The starting design was a 66-residue minibinder with three helices, set against a gamma-glutamylcyclotransferase AIG2-like domain-containing protein from Oceanithermus.

The target: MEVAGVFAYGSLLPGERYHAVARRAGLLRRTPARLEGHRLYALPAGYPAAVPGAGAVEGELFEFRDLEAALRVLDRFEAADGLYRRVVVRVKTPAGVRRAWAYLAEAAAVARRGGVPWPSGRWRGRRA

The starting binder: SEEDEAEGNFKSVEDWAKFMRRLHRERVADYRKRAAALGLDPDHPAVVAAVATMDKAADNFIASLD

Co-folded model of the target and the binder:
Amino acid sequence: MEVAGVFAYGSLLPGERYHAVARRAGLLRRTPARLEGHRLYALPAGYPAAVPGAGAVEGELFEFRDLEAALRVLDRFEAADGLYRRVVVRVKTPAGVRRAWAYLAEAAAVARRGGVPWPSGRWRGRRA
Amino acid sequence: SEEDEAEGNFKSVEDWAKFMRRLHRERVADYRKRAAALGLDPDHPAVVAAVATMDKAADNFIASLD
């Protein structure tokens, strides 16, 4: 199964602060998607982190005109914080399961940053 | 234009960098509002440290633009 794109669940989503970064990276299509086996945390700095664990995270599968070029942009953006690592995950979409890159954190790193559980797993449209 | 910004379309790397700096300032301002709502003023050590982390991340990303 080919890697289809990037699973976005936070600040890159439409309506979130940094969505223009995804657009600049060549975003073509967005599909609703769900990442199971992960838990969402809210960081004091006002953005989320997904960590492996019991739960699910809601987001979107972003497909790009040129995935390799998009990853160079997104790696610089996400790596600048030092929290996230890029891994391949499986996400559920209305059309089935797709492989995608996701920027995830480790539980210990989230704890050191003061992260708190975000049980809904849904960042967009949040009102804390 | 507002549409160009939303699409990430800029004539130069310098203009893109200026936009990203603006977004960074807005992110810091928003964080400070949320911290204040929880009783943490801008000089609180946790707020200062979080802003420094955000500043470093923004500086690293902007320095990487091509």
């Amino acid at each position: 199964m080919e890697v289809a794109g990037v699973f976005a669940y936070g600040s890159l989503l439409p309506g979130e602060r940094y969505h223009a970064v995804a657009r600049r990276a060549g975003l073509l299509r967005r599909t609703p998607a769900r990442l199971e086996g992960h838990r969402l945390y809210a960081l004091p700095a006002g953005y989320p982190a997904a960590v492996p664990g019991a739960g699910a995270v809601e987001g979107e599968l972003f497909e790009f005109r040129d995935l390799e070029a998009a990853l160079r942009v997104l790696d610089r953006f996400e790596a600048a914080d030092g929290l996230y690592r890029r891994v391949v995950v499986r996400v559920k979409t209305p059309a089935g399961v797709r492989r995608a890159w996701a920027y995830l954190a480790e539980a210990a790193a989230v704890a050191r940053r003061g992260g708190v559980p975000w049980p809904s797993g849904r960042w967009r449209g949040r009102r804390a | 234009s507002e549409e160009d910004e939303a699409e990430g379309n800029f004539k130069s790397v310098e203009d893109w960098a200026k936009f990203m700096r603006r977004l960074h300032r807005e992110r810091v301002a928003d964080y400070r509002k949320r911290a204040a709502a929880l009783g943490l003023d801008p000089d609180h050590p946790a707020v200062v440290a979080a802003v420094a982390t955000m500043d470093k991340a923004a500086d690293n990303f902007i320095a990487s633009l091509d």

The binder's second helix lay along the target's stretch from Arg17 to Arg24 and reached its loop at Pro44 and Ala45. The third helix rested on the target's helical Arg76, Phe77 and Ala80. Every structure and binding outcome here was computed, and none was measured.

## Mutant 1

We began with Arg27→His, where the binder's arginine had leaned on target Arg17, Tyr18 and Tyr47. The swap seemed to enhance predicted affinity. Histidine still touched Arg17 and Tyr47, but now hydrogen-bonded to Tyr18 and the backbone of target Ala45. A compact polar group probably suited this spot, and His27 was carried forward.

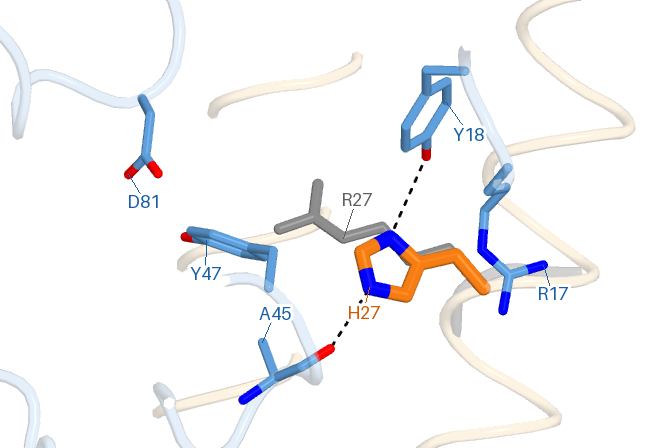
Arg27→His, with the old side chain gray, the new one orange, and target Arg17, Tyr18, Ala45, Tyr47 and Asp81 blue. Throughout, dashed lines are the polar contacts of just the one model drawn; some don't hold up in repeat predictions, and the text doesn't count them.

## Mutant 2

Glu7→Asp/Ser64→Lys changed a glutamate salt-bridged to target Arg23 and a serine touching target Arg76. The modelled interaction lost much strength against the best design so far. Both contacts survived, and Lys64 added a backbone hydrogen bond to Arg76. Binder Trp16 left target Ala20, but that hardly explained such a drop.

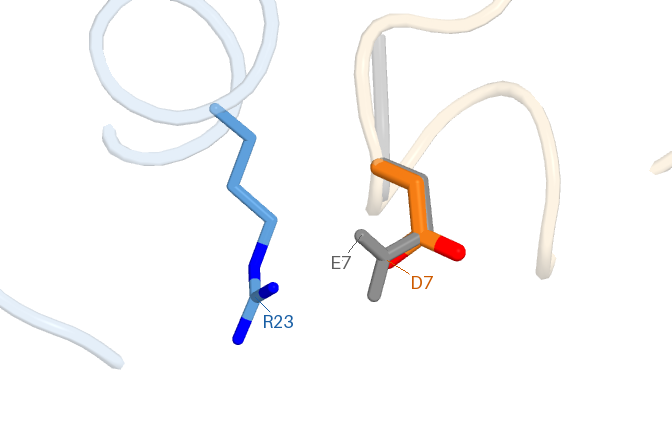
Glu7→Asp beside target Arg23.

## Mutant 3

In Phe10→Met/Arg34→His, the phenylalanine had grazed target Arg24, and the arginine had sat near the like charge of target Arg17. With both swaps present, the predicted hold loosened sharply. Neither new residue made steady contact, and binder Trp16 and Phe19 found new partners, suggesting that the binder had shifted.

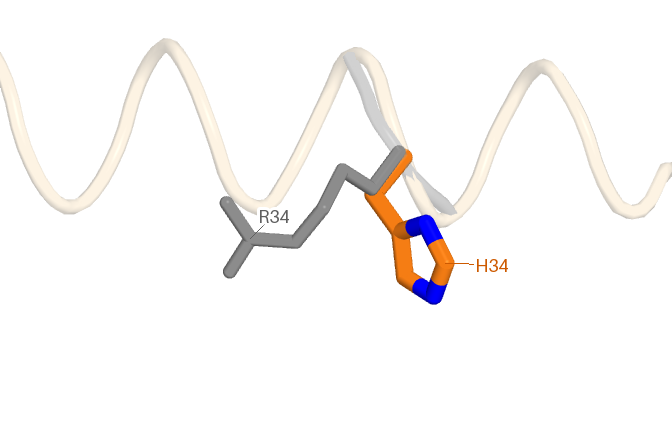
Arg34→His, with the old binder laid onto the new pose and no target residue near enough to draw.

## Mutant 4

His27→Gln replaced the ring that bonded to target Tyr18 and Ala45. It seemed to leave computed affinity about intact. Glutamine kept only the Tyr18 hydrogen bond, perhaps the more important of the two, though a new salt bridge from binder Glu26 to target Arg17 may have compensated. His27 stayed.

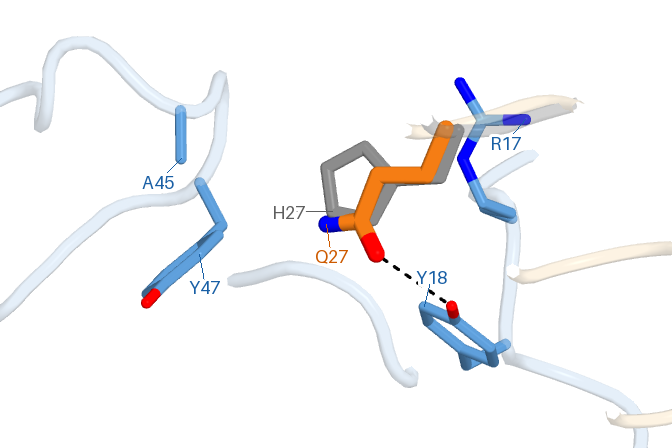
His27→Gln among target Arg17, Tyr18, Ala45 and Tyr47.

## Mutant 5

His27→Glu/Ala57→Thr changed that histidine again, along with an alanine lying against target Ala80 and Asp81. The modelled interaction roughly kept the strength of the best design so far. Glutamate also hydrogen-bonded to target Tyr18, and threonine kept alanine's partners, which likely made the pair tolerable. Neither was adopted.

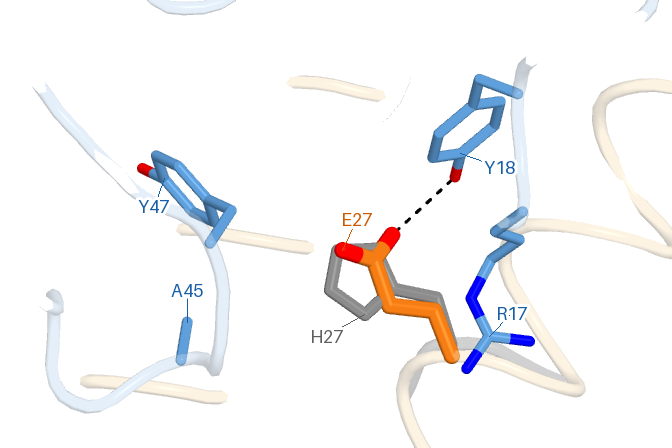
His27→Glu among target Arg17, Tyr18, Ala45 and Tyr47.

## Mutant 6

Phe19→Val/Glu26→Gln altered residues that only brushed target Ala20 and Arg17, respectively. With this pair, the binder's hold was predicted to loosen. Gln26 still brushed Arg17, while Val19 had no stable contact. Losing aromatic bulk or a negative charge near arginine could each have hurt.

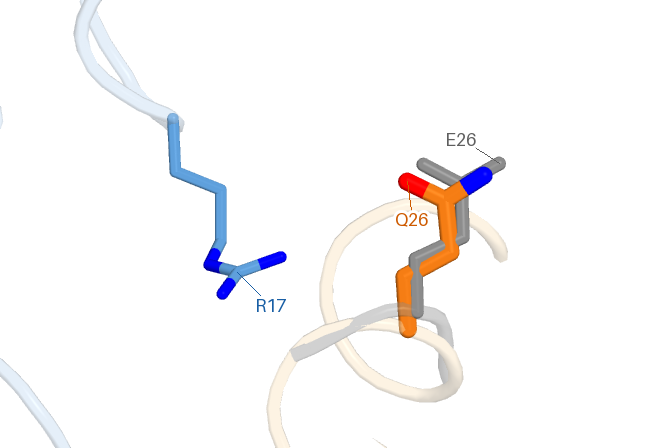
Glu26→Gln beside target Arg17.

## Mutant 7

His27→Val put a branched hydrocarbon where histidine had bonded to target Tyr18 and Ala45. It seemed to diminish predicted affinity greatly. Valine touched target Arg17 and Tyr18, but its side chain could not hydrogen-bond. Histidine, glutamine and glutamate all bonded to Tyr18, while the poorer arginine and valine did not, so that bond probably mattered.

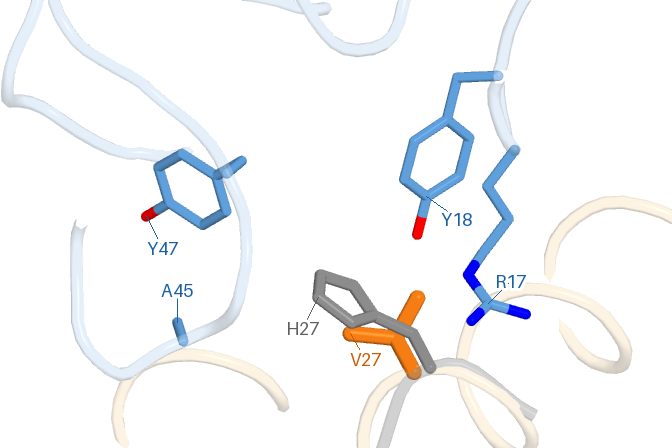
His27→Val among target Arg17, Tyr18, Ala45 and Tyr47.

## Mutant 8

Phe10→Asp/Trp16→Val exchanged two aromatics, the first skimming target Arg24 and the second covering target Ala20, Val21 and Arg24. The computed interaction was far weaker than in the best design so far. The binder could not be placed reliably, leaving no new contacts to interpret and no way to divide the blame.

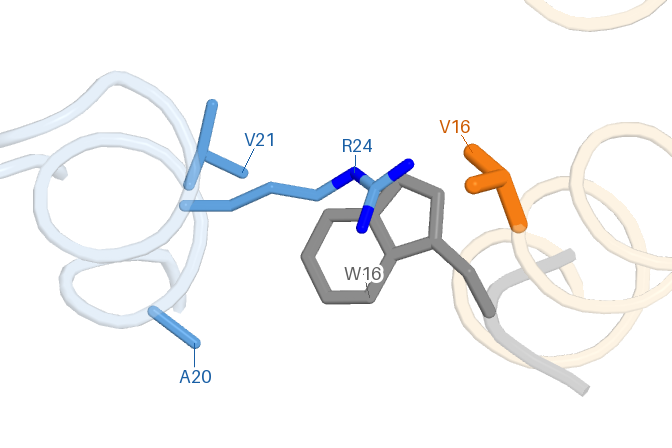
Trp16→Val with target Ala20, Val21 and Arg24.

## Mutant 9

Phe10→Leu changed only the loop residue that skimmed target Arg24. With leucine there, the predicted hold loosened greatly. Leu10 made no lasting contact, binder Trp16 traded target Ala20 for Val73, and binder Phe19 moved onto target Val21 and Arg24. The same shift had accompanied Phe10→Met/Arg34→His, so the ring at position 10 may have braced the binder's own shape.

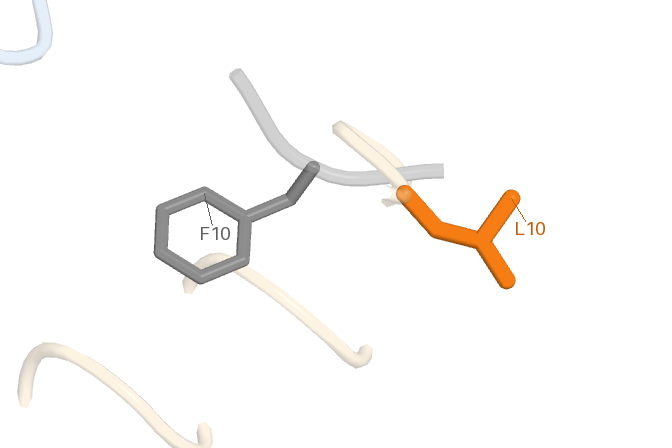
Phe10→Leu, with the old binder overlaid on the new pose and no target residue within drawing range.

## Mutant 10

Glu7→Asn neutralized the binder's salt-bridge partner for target Arg23. The swap appeared to leave modelled affinity much as it was. Asparagine hydrogen-bonded to the same arginine, suggesting that the charge was dispensable. Glu7 remained.

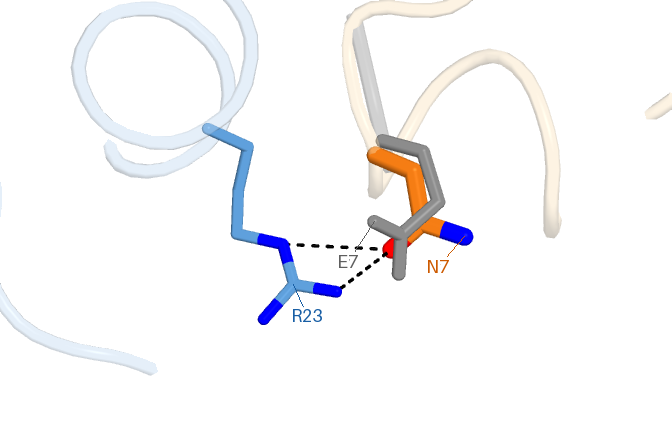
Glu7→Asn beside target Arg23.

## Mutant 11

In Trp16→Phe/Asn60→Lys, the tryptophan had covered target Ala20, Val21 and Arg24, and the asparagine had hydrogen-bonded to the backbone of target Ala80. The predicted interaction gained strength over the best design so far, and both swaps were carried forward.

Phe16 touched only Arg24, and Lys60 lay against Ala80. Binder Arg34 gained a hydrogen bond to the backbone of target Pro44, while binder Gly8 lost its backbone bond to Arg24. Lysine's charge might have suited nearby target Asp81, but no salt bridge appeared, and this mutant alone could credit neither swap.

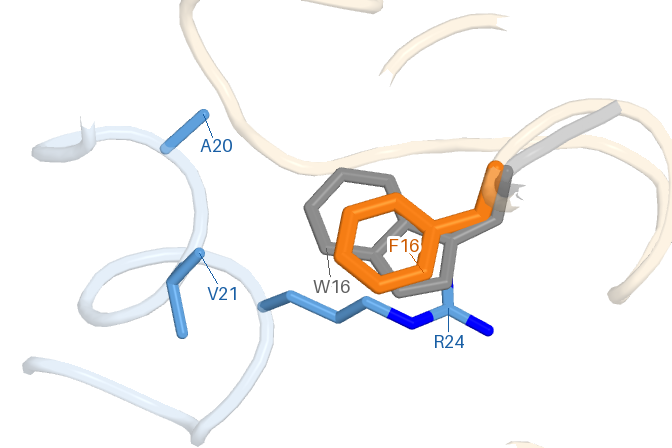
Trp16→Phe with target Ala20, Val21 and Arg24.

## Mutant 12

Tyr31→Ala shortened a side chain resting on target Pro44 and Ala45. With alanine present, the computed hold loosened. Ala31 reached only Ala45. Aromatic rings often stack well against proline, and losing that contact was the likely cost.

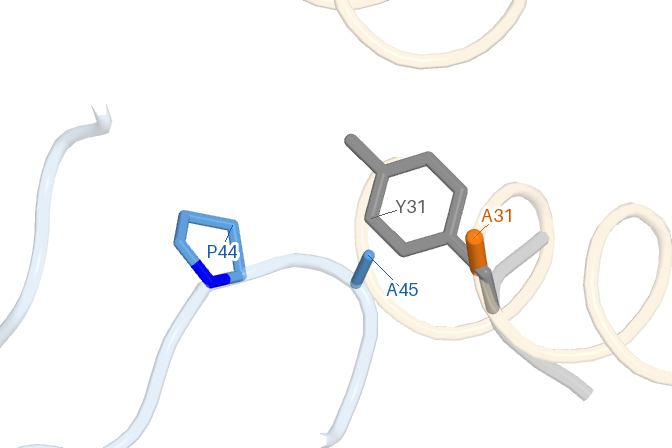
Tyr31→Ala beside target Pro44 and Ala45.

## Mutant 13

Glu7→Asn came up again in the updated binder, where glutamate still paired with target Arg23. Predicted affinity seemed essentially intact. This time asparagine merely grazed target Arg23 and Arg24, further suggesting that the salt bridge contributed little. The swap was not kept.

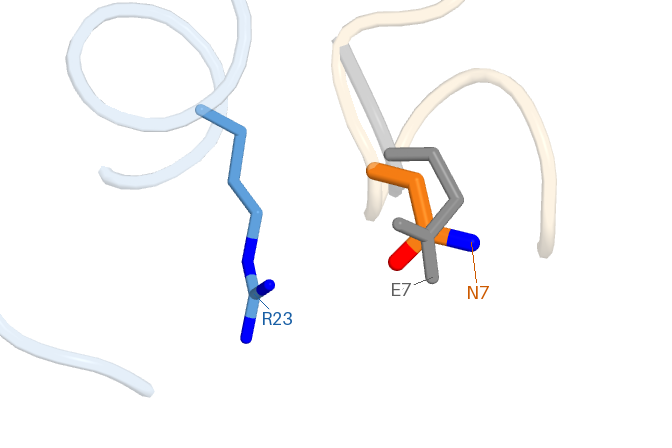
Glu7→Asn in the updated binder, beside target Arg23.

## Mutant 14

Glu5→Asp shortened a first-helix residue in faint contact with target Ala20. The modelled interaction about matched the best design so far. Aspartate kept the charge and the faint contact, which probably explained the tie, and Glu5 stayed.

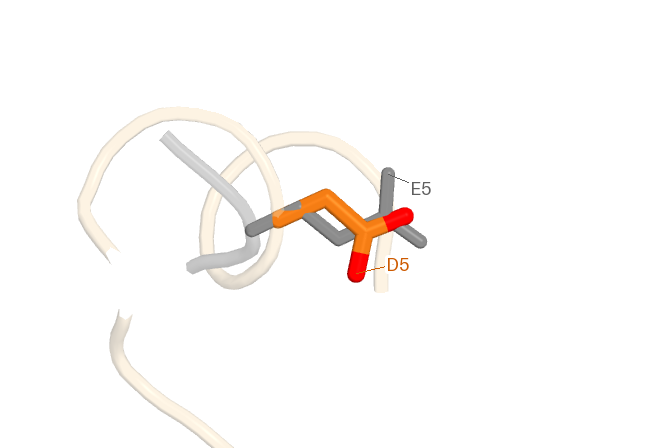
Glu5→Asp, with no target residue close enough to show.

## Mutant 15

Ala50→Gln lengthened a third-helix residue that had no regular contact with the target. With glutamine present, the predicted hold tightened, and the swap was carried forward. Gln50 just reached target Ala45, while binder Tyr31 lost its contact there. These small changes did not explain the gain.

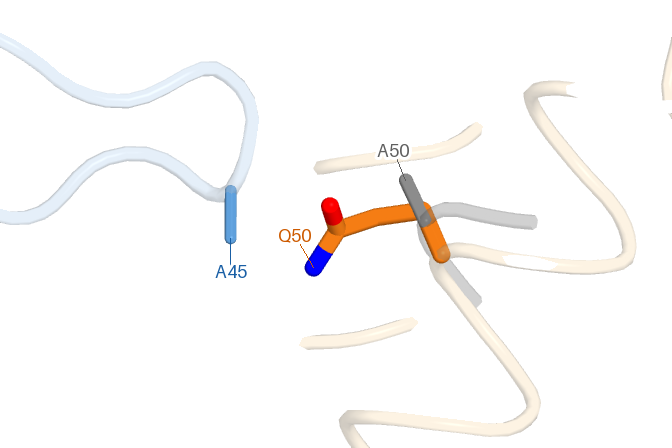
Ala50→Gln beside target Ala45.

## Mutant 16

Leu23→Trp/Phe61→Thr replaced a leucine set against target Tyr18 and a phenylalanine set against target Arg76 and Phe77. The computed interaction fell far below the best design so far. No trustworthy binding arrangement emerged. Crowding at position 23 or lost nonpolar surface at 61 could have been responsible.

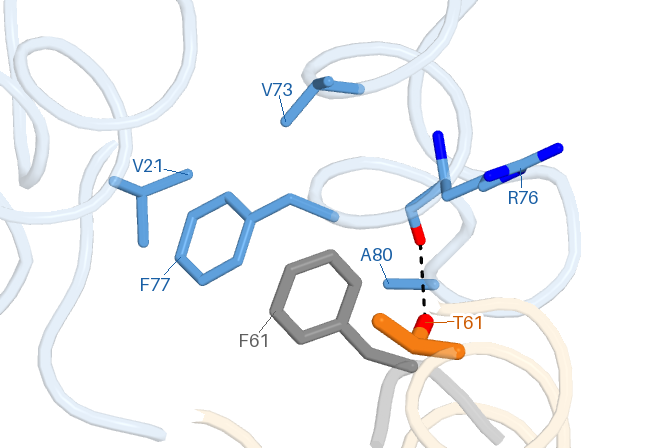
Phe61→Thr with target Val21, Val73, Arg76, Phe77 and Ala80.

## Mutant 17

Phe16→Trp restored the original residue where phenylalanine touched only target Arg24. It seemed to leave predicted affinity about the same, and Phe16 stayed. Tryptophan regained target Ala20 and Val21, and binder Gly8 bonded to Arg24 again, without evident benefit. Either ring apparently served, pointing to Lys60 as the likelier source of the earlier paired gain.

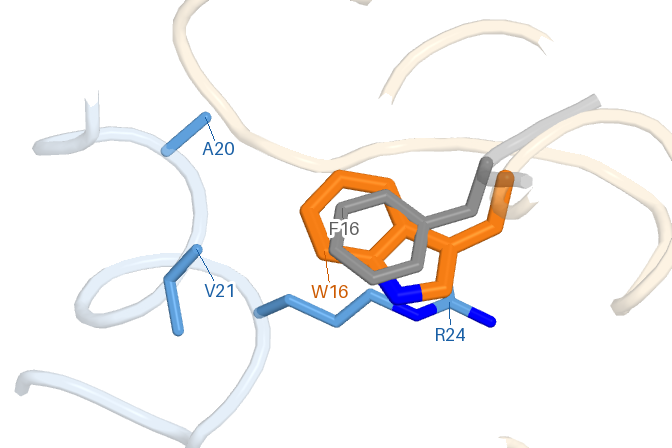
Phe16→Trp with target Ala20, Val21 and Arg24.

## What this target wanted

The best design overall was mutant 15, carrying Trp16→Phe/Arg27→His/Ala50→Gln/Asn60→Lys. It ranked far above the start in predicted binding, with a confidently modelled interface.

Its sequence: SEEDEAEGNFKSVEDFAKFMRRLHREHVADYRKRAAALGLDPDHPAVVAQVATMDKAADKFIASLD

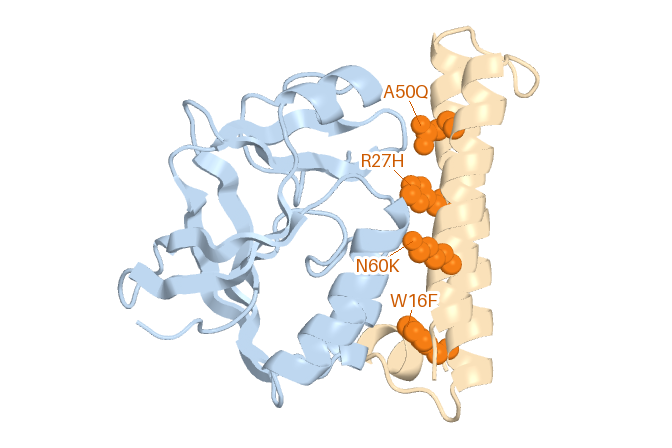
The final complex, with the target pale blue, the binder pale orange, and side chains that differ from the start as orange spheres.

So what should we take away? The predictions favored a polar side chain at binder position 27 that could hydrogen-bond to target Tyr18, such as histidine or glutamine. They favored tyrosine over alanine at 31, against target Pro44, and accepted phenylalanine or tryptophan at 16, against target Arg24. They also preferred glutamine at 50 and probably lysine at 60, for reasons the contacts left unclear.

Binder Phe19, Met20, Leu23 and Phe61 supplied nonpolar packing across target Tyr18, Ala20, Val21 and Phe77, though none was tested alone. Binder positions 5 and 7 tolerated the single polar swaps tried there.

The predictions argued against valine or arginine at 27, against trimming the ring at 31, and against combining added bulk at 23 with a small polar residue at 61. They also favored keeping binder Phe10: it scarcely met the target, yet every mutant that replaced it was predicted to bind far worse.